# Nanobody substitutions against a Sphingomicrobium PqqD family protein

A glycine, with no side chain to cover its backbone, lies on a strand in the middle of this site on a PqqD family protein from Sphingomicrobium. Around it are acidic residues and a hydrophobic patch where strand meets helix. All structures and outcomes here come from computation, not from measurements of affinity.

Target sequence: MAKAPLNLTPDTRIRQNQAVPTGRVDGELMALDPKAGEVFGLDPIATIVWDRIGSGTTIAALVEAITQSHDVAPDQCLADILPFLEQAVAAGLVVVEP

Starting nanobody: QVQLVESGGGSAQPGGSLRLSCAVSGSLDGLDAMGWFRQAPGKQRELVARIYAAGGSTNYADSVKGRFTISRDNGWNTVYLQSNSLKPEDSAVYYCNVRLYDARTHIFSNYWGQGTQVTVSS

Predicted structure:
């Protein structure tokens, strides 16, 4: 049975996957998936988003926090970060909470 | 999706030279950089040299500047490390690295080879 497509909305709650070891090299966040053996890096924008996700947030609250410190409209902010969020969930770096 | 195979490791005398090669296959969409890292027993993996796809600029660890040269073929199918004036402290497993960047997602993907041992006698 195929999994349902990922559908992230402003009400979706997400958190960092704290089981993933991370470290920083030259400002890039490096994340290791020990089971897959793949290493992901986050550029400066993705690192900011990752840090603001923390132990949990709704996507709406995440967008609000980013737009308070950056000059960007909320709809544009959501469009800008959504591809990162989708990939991060698929890679297991970010967890969607029920 | 990217496969990396290192070769050219082995033993050297102090002051000697080795040329490491890394055969690269698979999709290189979004190629940001290729590089060499090394890891000695009990130490963390460290950057040795990196060459960037855009502009061809290079970055070297201070400990190897002037002694090591990173290069690649025109197609990015092979990346090399010319390691001259070798010292015992250069002894380590050397790993090839390919870094791909996806500007849409802001994520770098790192791929590593199996490693090749370099041993410089004391």
């Amino acid at each position: 049975m195929a999994k349902a497509p990922l559908n992230l909305t402003p009400d979706t709650r997400i958190r960092q996957n704290q089981a993933v070891p991370t470290g920083r090299v030259d400002g890039e966040l490096m994340a290791l998936d020990p089971k897959a053996g793949e290493v992901f890096g986050l550029d400066p924008i993705a690192t900011i988003v990752w840090d603001r996700i923390g132990s949990g947030t709704t996507i709406a609250a995440l967008v609000e926090a980013i737009t308070q410190s950056h000059d960007v409209a909320p709809d544009q902010c959501l469009a800008d970060i959504l591809p990162f969020l989708e990939q991060a969930v698929a890679a297991g770096l970010v967890v969607v909470e029920p | 999706q990217v496969q990396l195979v290192e070769s050219g490791g082995g033993s050297a005398q102090p002051g000697g030279s080795l040329r490491l090669s890394c055969a690269v296959s698979g999709s290189l969409d979004g190629l940001d950089a290729m590089g060499w890292f090394r890891q000695a027993p009990g130490k963390q993996r460290e950057l040795v040299a990196r060459i960037y796809a855009a502009g061809g600029s290079t970055n070297y660890a201070d400990s190897v500047k002037g002694r090591f040269t990173i290069s690649r073929d025109n197609g990015w199918n092979t990346v090399y490390l010319q390691s001259n004036s070798l010292k015992p402290e250069d002894s380590a497993v050397y790993y090839c690295n390919v870094r791909l960047y996806d500007a849409r997602t802001h994520i770098f993907s790192n791929y590593w080879g199996q490693g090749t041992q370099v041993t410089v006698s004391s």

Numbering runs sequentially along each chain, not by an antibody scheme. The starting binder engages through CDR3, where His106, Phe108 and Asn110 form backbone hydrogen bonds with target Asp43, Gly41 and Val39, respectively. Each variant is compared with the parent sequence, meaning the best design so far.

## 1. Positions 104, 106 and 107

Changing arginine 104 to proline, histidine 106 to lysine and isoleucine 107 to threonine is expected to reduce affinity sharply. In the parent sequence, these CDR3 residues touch target Pro83, hydrogen-bond to Asp43 and rest against Phe40 and Phe84, respectively. The variant has no reliable pose, so the cause is unresolved.

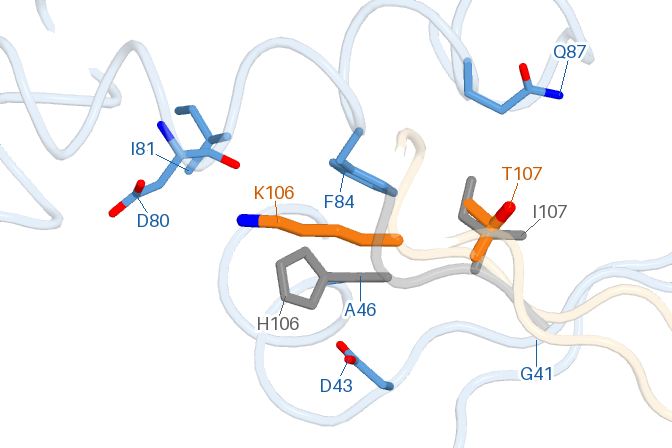
Histidine 106 to lysine and isoleucine 107 to threonine are overlaid on the parent pose near target Asp43 and Phe84, with old side chains gray, new ones orange and target residues blue. In every panel, a dashed line is a polar contact in that particular model; the discussion ignores those that don't recur across predictions.

## 2. Positions 101, 105 and 107

With tyrosine 101 to lysine, threonine 105 to aspartate and isoleucine 107 to aspartate, computed binding goes down steeply. The parent's Tyr101 hydrogen-bonds to target Asp43, and its Thr105 meets Pro83 and Gln87. The new pose is uncertain, but a carboxylate at 107 would plausibly be costly beside the target's phenylalanines.

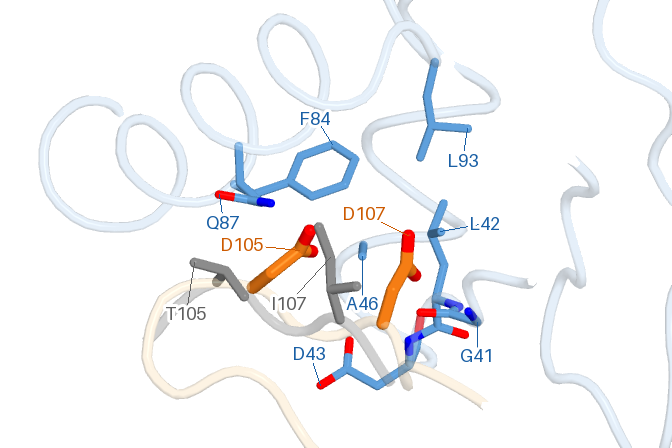
Isoleucine 107 to aspartate and threonine 105 to aspartate are overlaid on the parent pose near target Phe84 and Gln87.

## 3. Positions 105 and 108

Combining threonine 105 to isoleucine with phenylalanine 108 to aspartate is predicted to destabilize the complex severely. The original ring lies across target Glu28, Gly41, Leu42 and Asp43. Aspartate may be repelled by the two acids, though the variant cannot be placed with confidence.

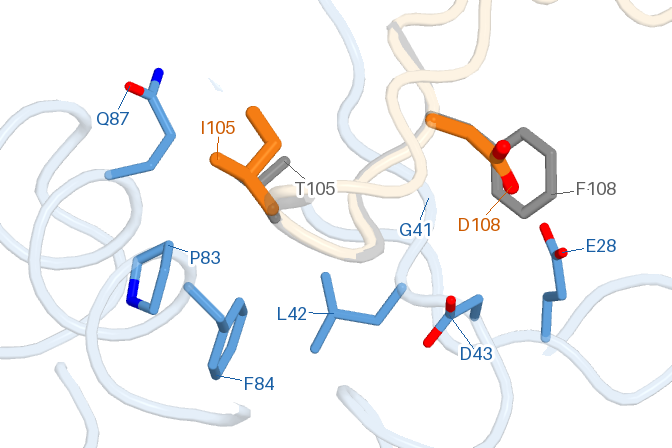
Phenylalanine 108 to aspartate and threonine 105 to isoleucine appear with target Glu28, Asp43 and Pro83.

## 4. Position 108

Phenylalanine 108 to leucine leaves computed binding about the same and is not kept. Leucine holds the backbone bond to target Gly41 and touches Gly41 and Leu42, but no longer Glu28 or Asp43. Binder Ile107 also loses target Phe40, and Asn110 its bond to Val39. A smaller hydrophobic side chain seems adequate nonetheless.

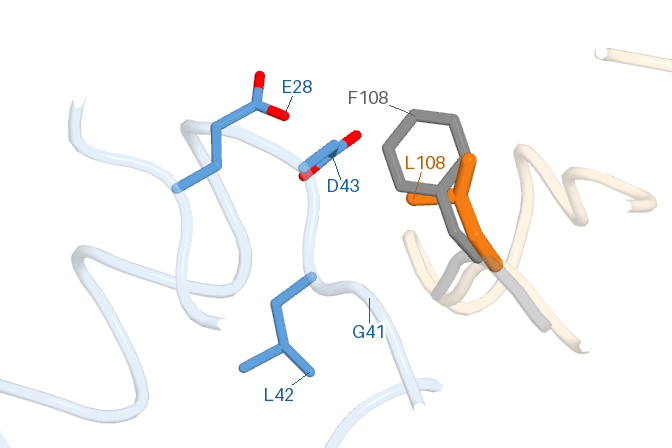
Phenylalanine 108 to leucine is shown beside target Gly41 and Leu42.

## 5. Positions 101 and 108

The variant carrying tyrosine 101 to arginine and phenylalanine 108 to asparagine is predicted to bind worse. It removes two rings that lean on target Asp43. Lost packing is a possible reason, with no dependable pose to confirm it.

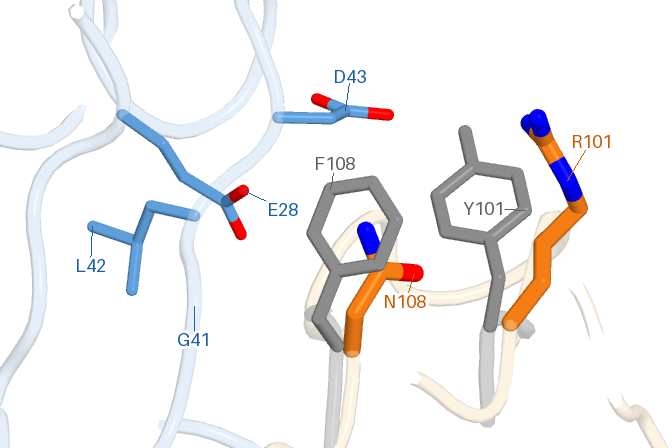
Phenylalanine 108 to asparagine and tyrosine 101 to arginine appear near target Gly41 and Asp43.

## 6. Positions 107, 108 and 109

After isoleucine 107 to valine, phenylalanine 108 to asparagine and serine 109 to asparagine, the modelled interface deteriorates greatly. Binder Ser109 only grazes target Glu38 and Val39, so reduced hydrophobic bulk at 107 and 108 is the likelier cause. The new contacts are uncertain.

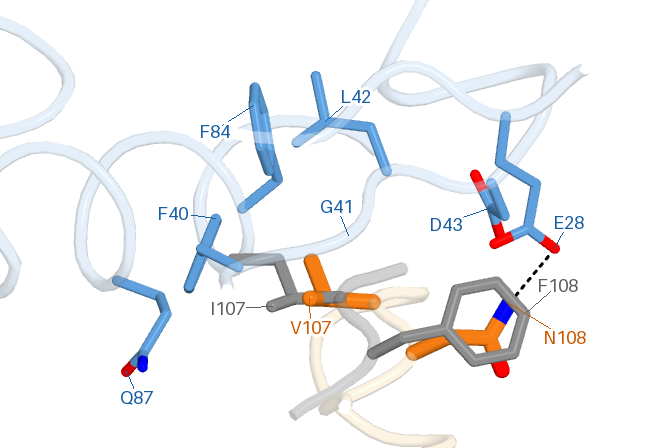
Phenylalanine 108 to asparagine and isoleucine 107 to valine are drawn with target Phe40, Gly41 and Phe84.

## 7. Positions 33, 105 and 108

Together, alanine 33 to serine, threonine 105 to isoleucine and phenylalanine 108 to tyrosine are expected to enhance affinity, and this variant becomes the parent sequence. Position 33, in CDR1, makes no steady contact, while 105 and 108 keep their partners.

The differences lie elsewhere. Framework Phe37 and Leu47 now reach target Val25 and Asp26, and binder His106 bonds to the Asp80 backbone, although some CDR3 packing is lost. The wider footprint may help, but no single substitution can be credited.

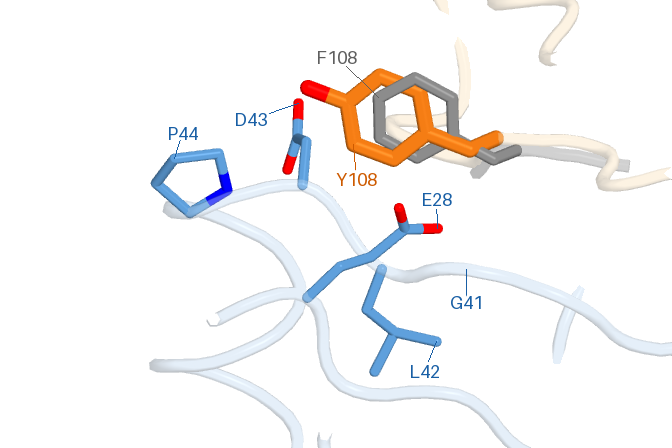
Phenylalanine 108 to tyrosine is shown with target Glu28, Gly41 and Asp43.

## 8. Positions 103, 106 and 108

With alanine 103 to proline, histidine 106 to arginine and tyrosine 108 to phenylalanine, computed binding goes down. Position 103 has no steady partner, and 108 keeps its contacts. Arg106 forms a salt bridge with target Asp43 but lacks histidine's bond to the Asp80 backbone, suggesting that charge pairing alone is not enough.

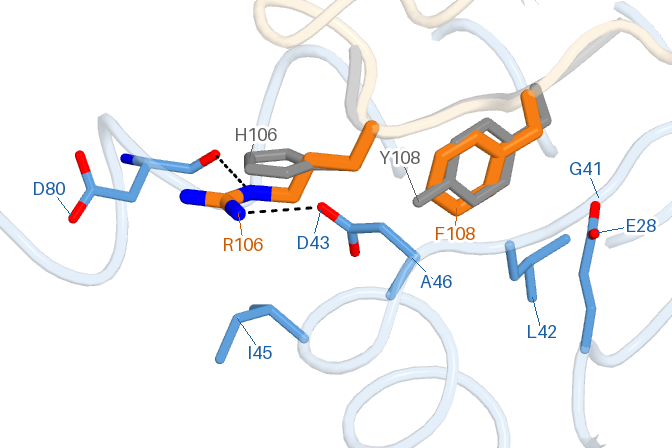
Histidine 106 to arginine and tyrosine 108 to phenylalanine appear with target Gly41, Asp43 and Asp80.

## 9. Position 50

Arginine 50 to asparagine is predicted to destabilize the complex. This CDR2 arginine forms a salt bridge with target Asp26, whereas the short, neutral asparagine finds no lasting contact. The framework contacts and binder Arg99's salt bridge to Glu28 also disappear, so Arg50 probably anchors this flank.

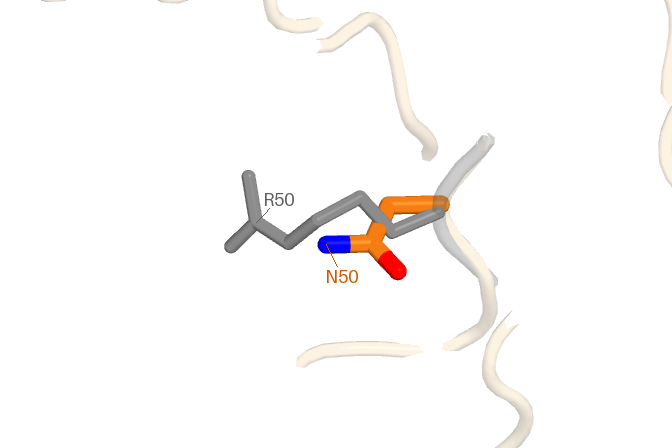
Arginine 50 to asparagine is shown with the old binder overlaid on the new pose and no target residue near enough to draw.

## 10. Positions 108 and 110

Tyrosine 108 to phenylalanine with asparagine 110 to isoleucine leaves expected affinity essentially unchanged, and the parent sequence stays. Both positions lose target Glu28 but keep their backbone bonds. Ile110 adds packing against target Met30 and Val39, which may compensate.

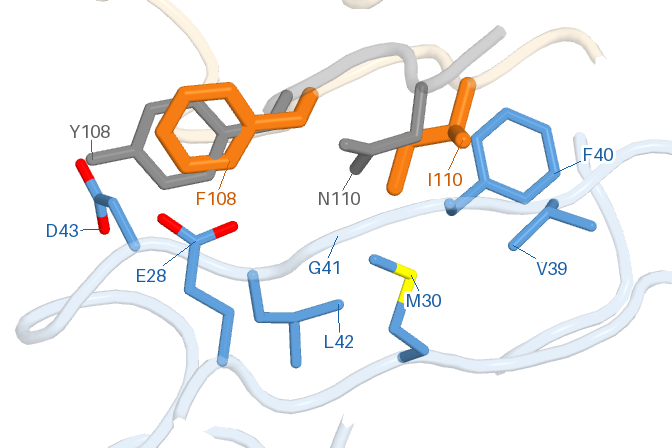
Tyrosine 108 to phenylalanine and asparagine 110 to isoleucine are drawn with target Glu28, Met30 and Val39.

## 11. Positions 105 and 109

With isoleucine 105 to threonine and serine 109 to threonine, the modelled interface improves, and both are carried forward. Position 105 still meets target Pro83 and Gln87, while Thr109, larger by a methyl group, now rests against Glu38. Binder Arg104, His106 and Asn110 regain packing on target Pro83, Ala46 and Val39, though the Asp80 bond goes. Closer seating of CDR3 may explain the gain.

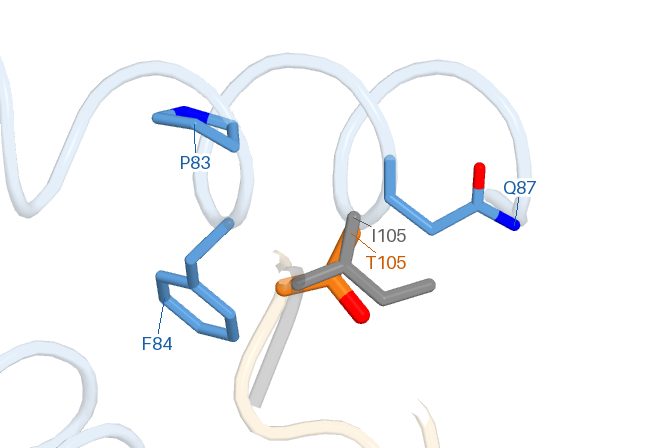
Isoleucine 105 to threonine appears beside target Pro83, Phe84 and Gln87.

## 12. Position 99

Arginine 99 to lysine is expected to reduce affinity greatly. The salt bridge from this CDR3 position to target Glu28 survives. However, binder Asn110 loses its hydrogen bond to Glu28, and Trp112 loses target Met30 and Gly37. Arginine's broad guanidinium group may organize its surroundings in a way lysine cannot.

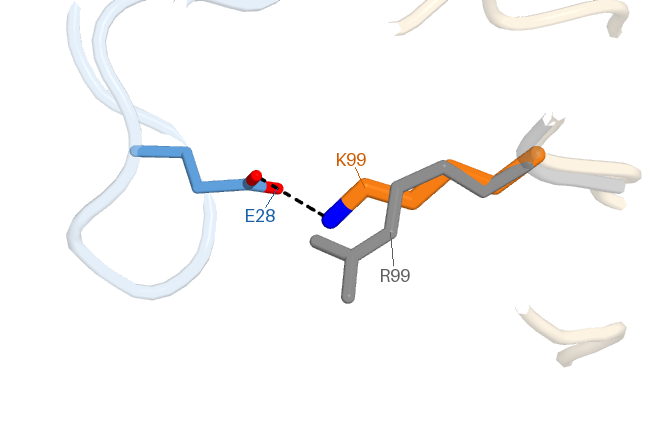
Arginine 99 to lysine is shown with target Glu28.

## 13. Positions 108 and 111

The variant with tyrosine 108 to arginine and tyrosine 111 to arginine is predicted to bind far worse. The parent's CDR3 rings cover target Gly41 and Glu38, respectively. No trustworthy pose emerges, but positive charge appears a poor replacement for this packing, even near acids.

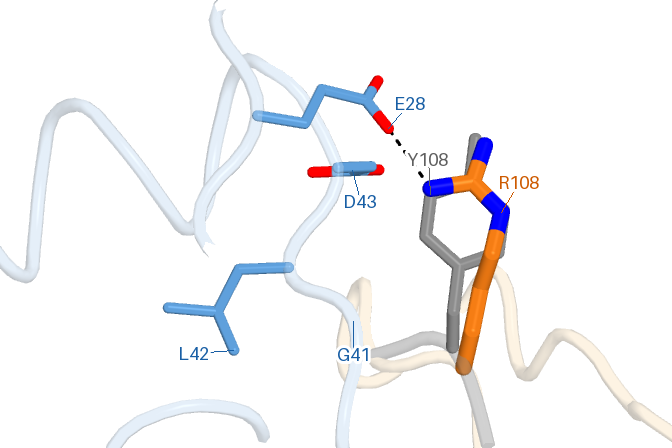
Tyrosine 108 to arginine is drawn near target Glu28, Gly41 and Asp43.

## 14. Positions 104, 108 and 111

Arginine 104 to glycine, tyrosine 108 to aspartate and tyrosine 111 to tryptophan send computed binding far down. The old residues touch target Pro83, the Gly41 region and Glu38, while the new ones cannot be placed reliably. As in variant 3, an acid at 108 is a suspect but is not tested alone.

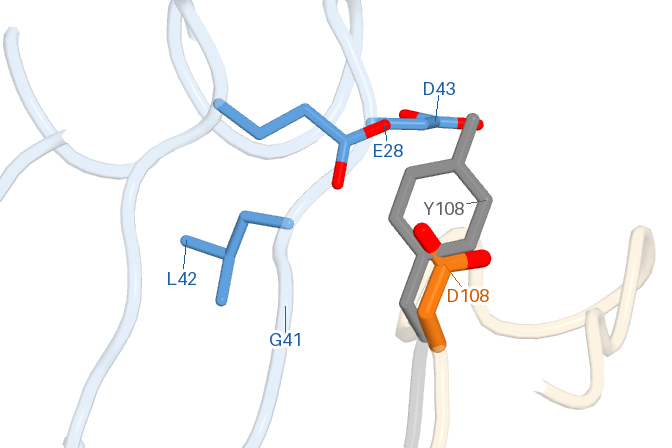
Tyrosine 108 to aspartate appears with target Glu28, Gly41 and Asp43.

## 15. Position 110

Asparagine 110 to histidine is predicted to stabilize the complex and enters the parent sequence. Histidine keeps the hydrogen bond to target Glu28, the backbone bond to Val39 and the packing on Met30 and Val39. Binder Tyr111 gains a hydrogen bond to Glu38, while Trp112 loses target Met30 and Gly37. A polar ring may suit this mixed surface, though the contacts do not clearly explain the gain.

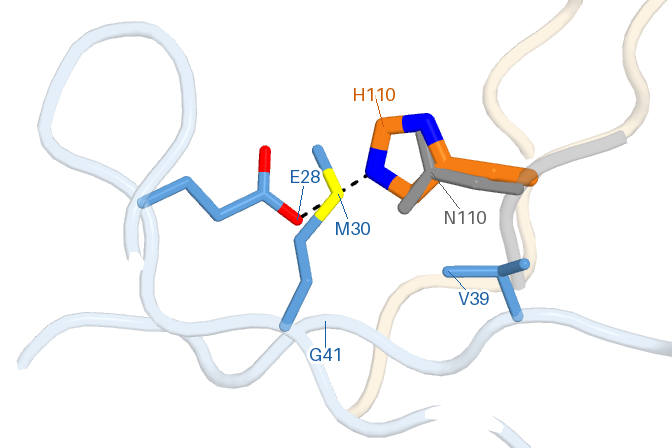
Asparagine 110 to histidine is shown among target Glu28, Met30 and Val39.

## 16. Positions 50 and 107

After arginine 50 to lysine and isoleucine 107 to alanine, the modelled interface deteriorates severely. Lys50 still pairs with target Asp26, but Ala107 falls short of Phe40 and Phe84, and binder Tyr111 loses its bond to Glu38. The uncovered hydrophobic patch is the likelier cause, although variant 12 shows that lysine can be costly despite an intact salt bridge.

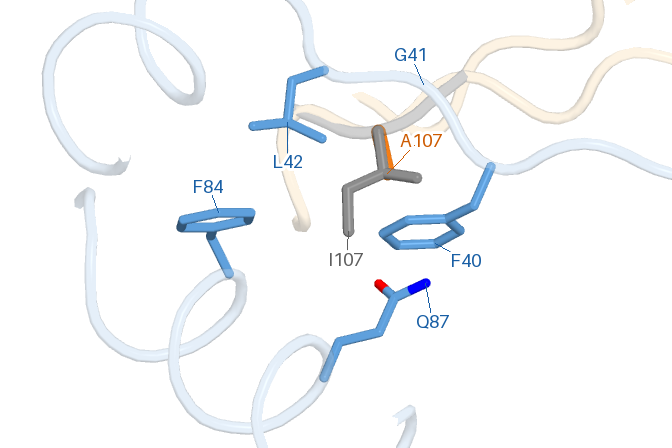
Isoleucine 107 to alanine is drawn with target Phe40, Phe84 and Gln87.

## The resulting design

Variant 15 is the best overall, with a confidently modelled interface and far better predicted binding than the start. It carries alanine 33 to serine, phenylalanine 108 to tyrosine, serine 109 to threonine and asparagine 110 to histidine.

Final sequence: QVQLVESGGGSAQPGGSLRLSCAVSGSLDGLDSMGWFRQAPGKQRELVARIYAAGGSTNYADSVKGRFTISRDNGWNTVYLQSNSLKPEDSAVYYCNVRLYDARTHIYTHYWGQGTQVTVSS

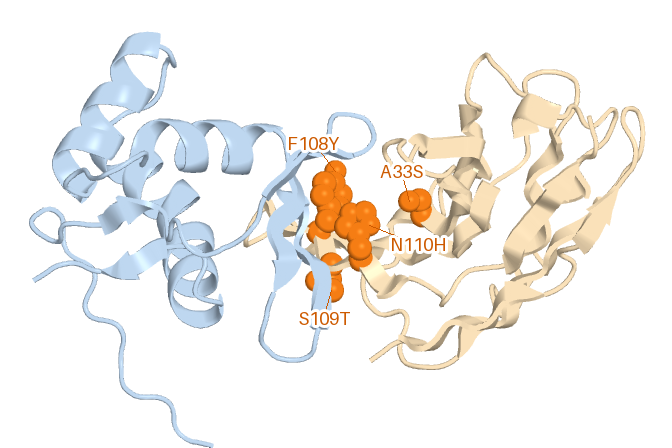
The whole final complex shows the target in pale blue, the binder in pale orange and side chains that differ from the start as orange spheres.

## What the target wants

The predictions favor a CDR3 whose backbone at 106, 108 and 110 pairs with target Asp43, Gly41 and Val39. Along it, they favor histidine at 106, isoleucine at 107 against target Phe40 and Phe84, an aromatic ring or leucine at 108, and histidine at 110. Binder Arg50 and Arg99 pair with target Asp26 and Glu28, while Tyr101 and Tyr111 offer packing and hydrogen bonds to Asp43 and Glu38.

Single substitutions argue against asparagine at 50 and lysine at 99. Combined substitutions argue, less directly, against small or polar residues at 107 and against asparagine or either charge at 108. Acidic as the site is, the models prefer a binder that keeps these two central positions hydrophobic.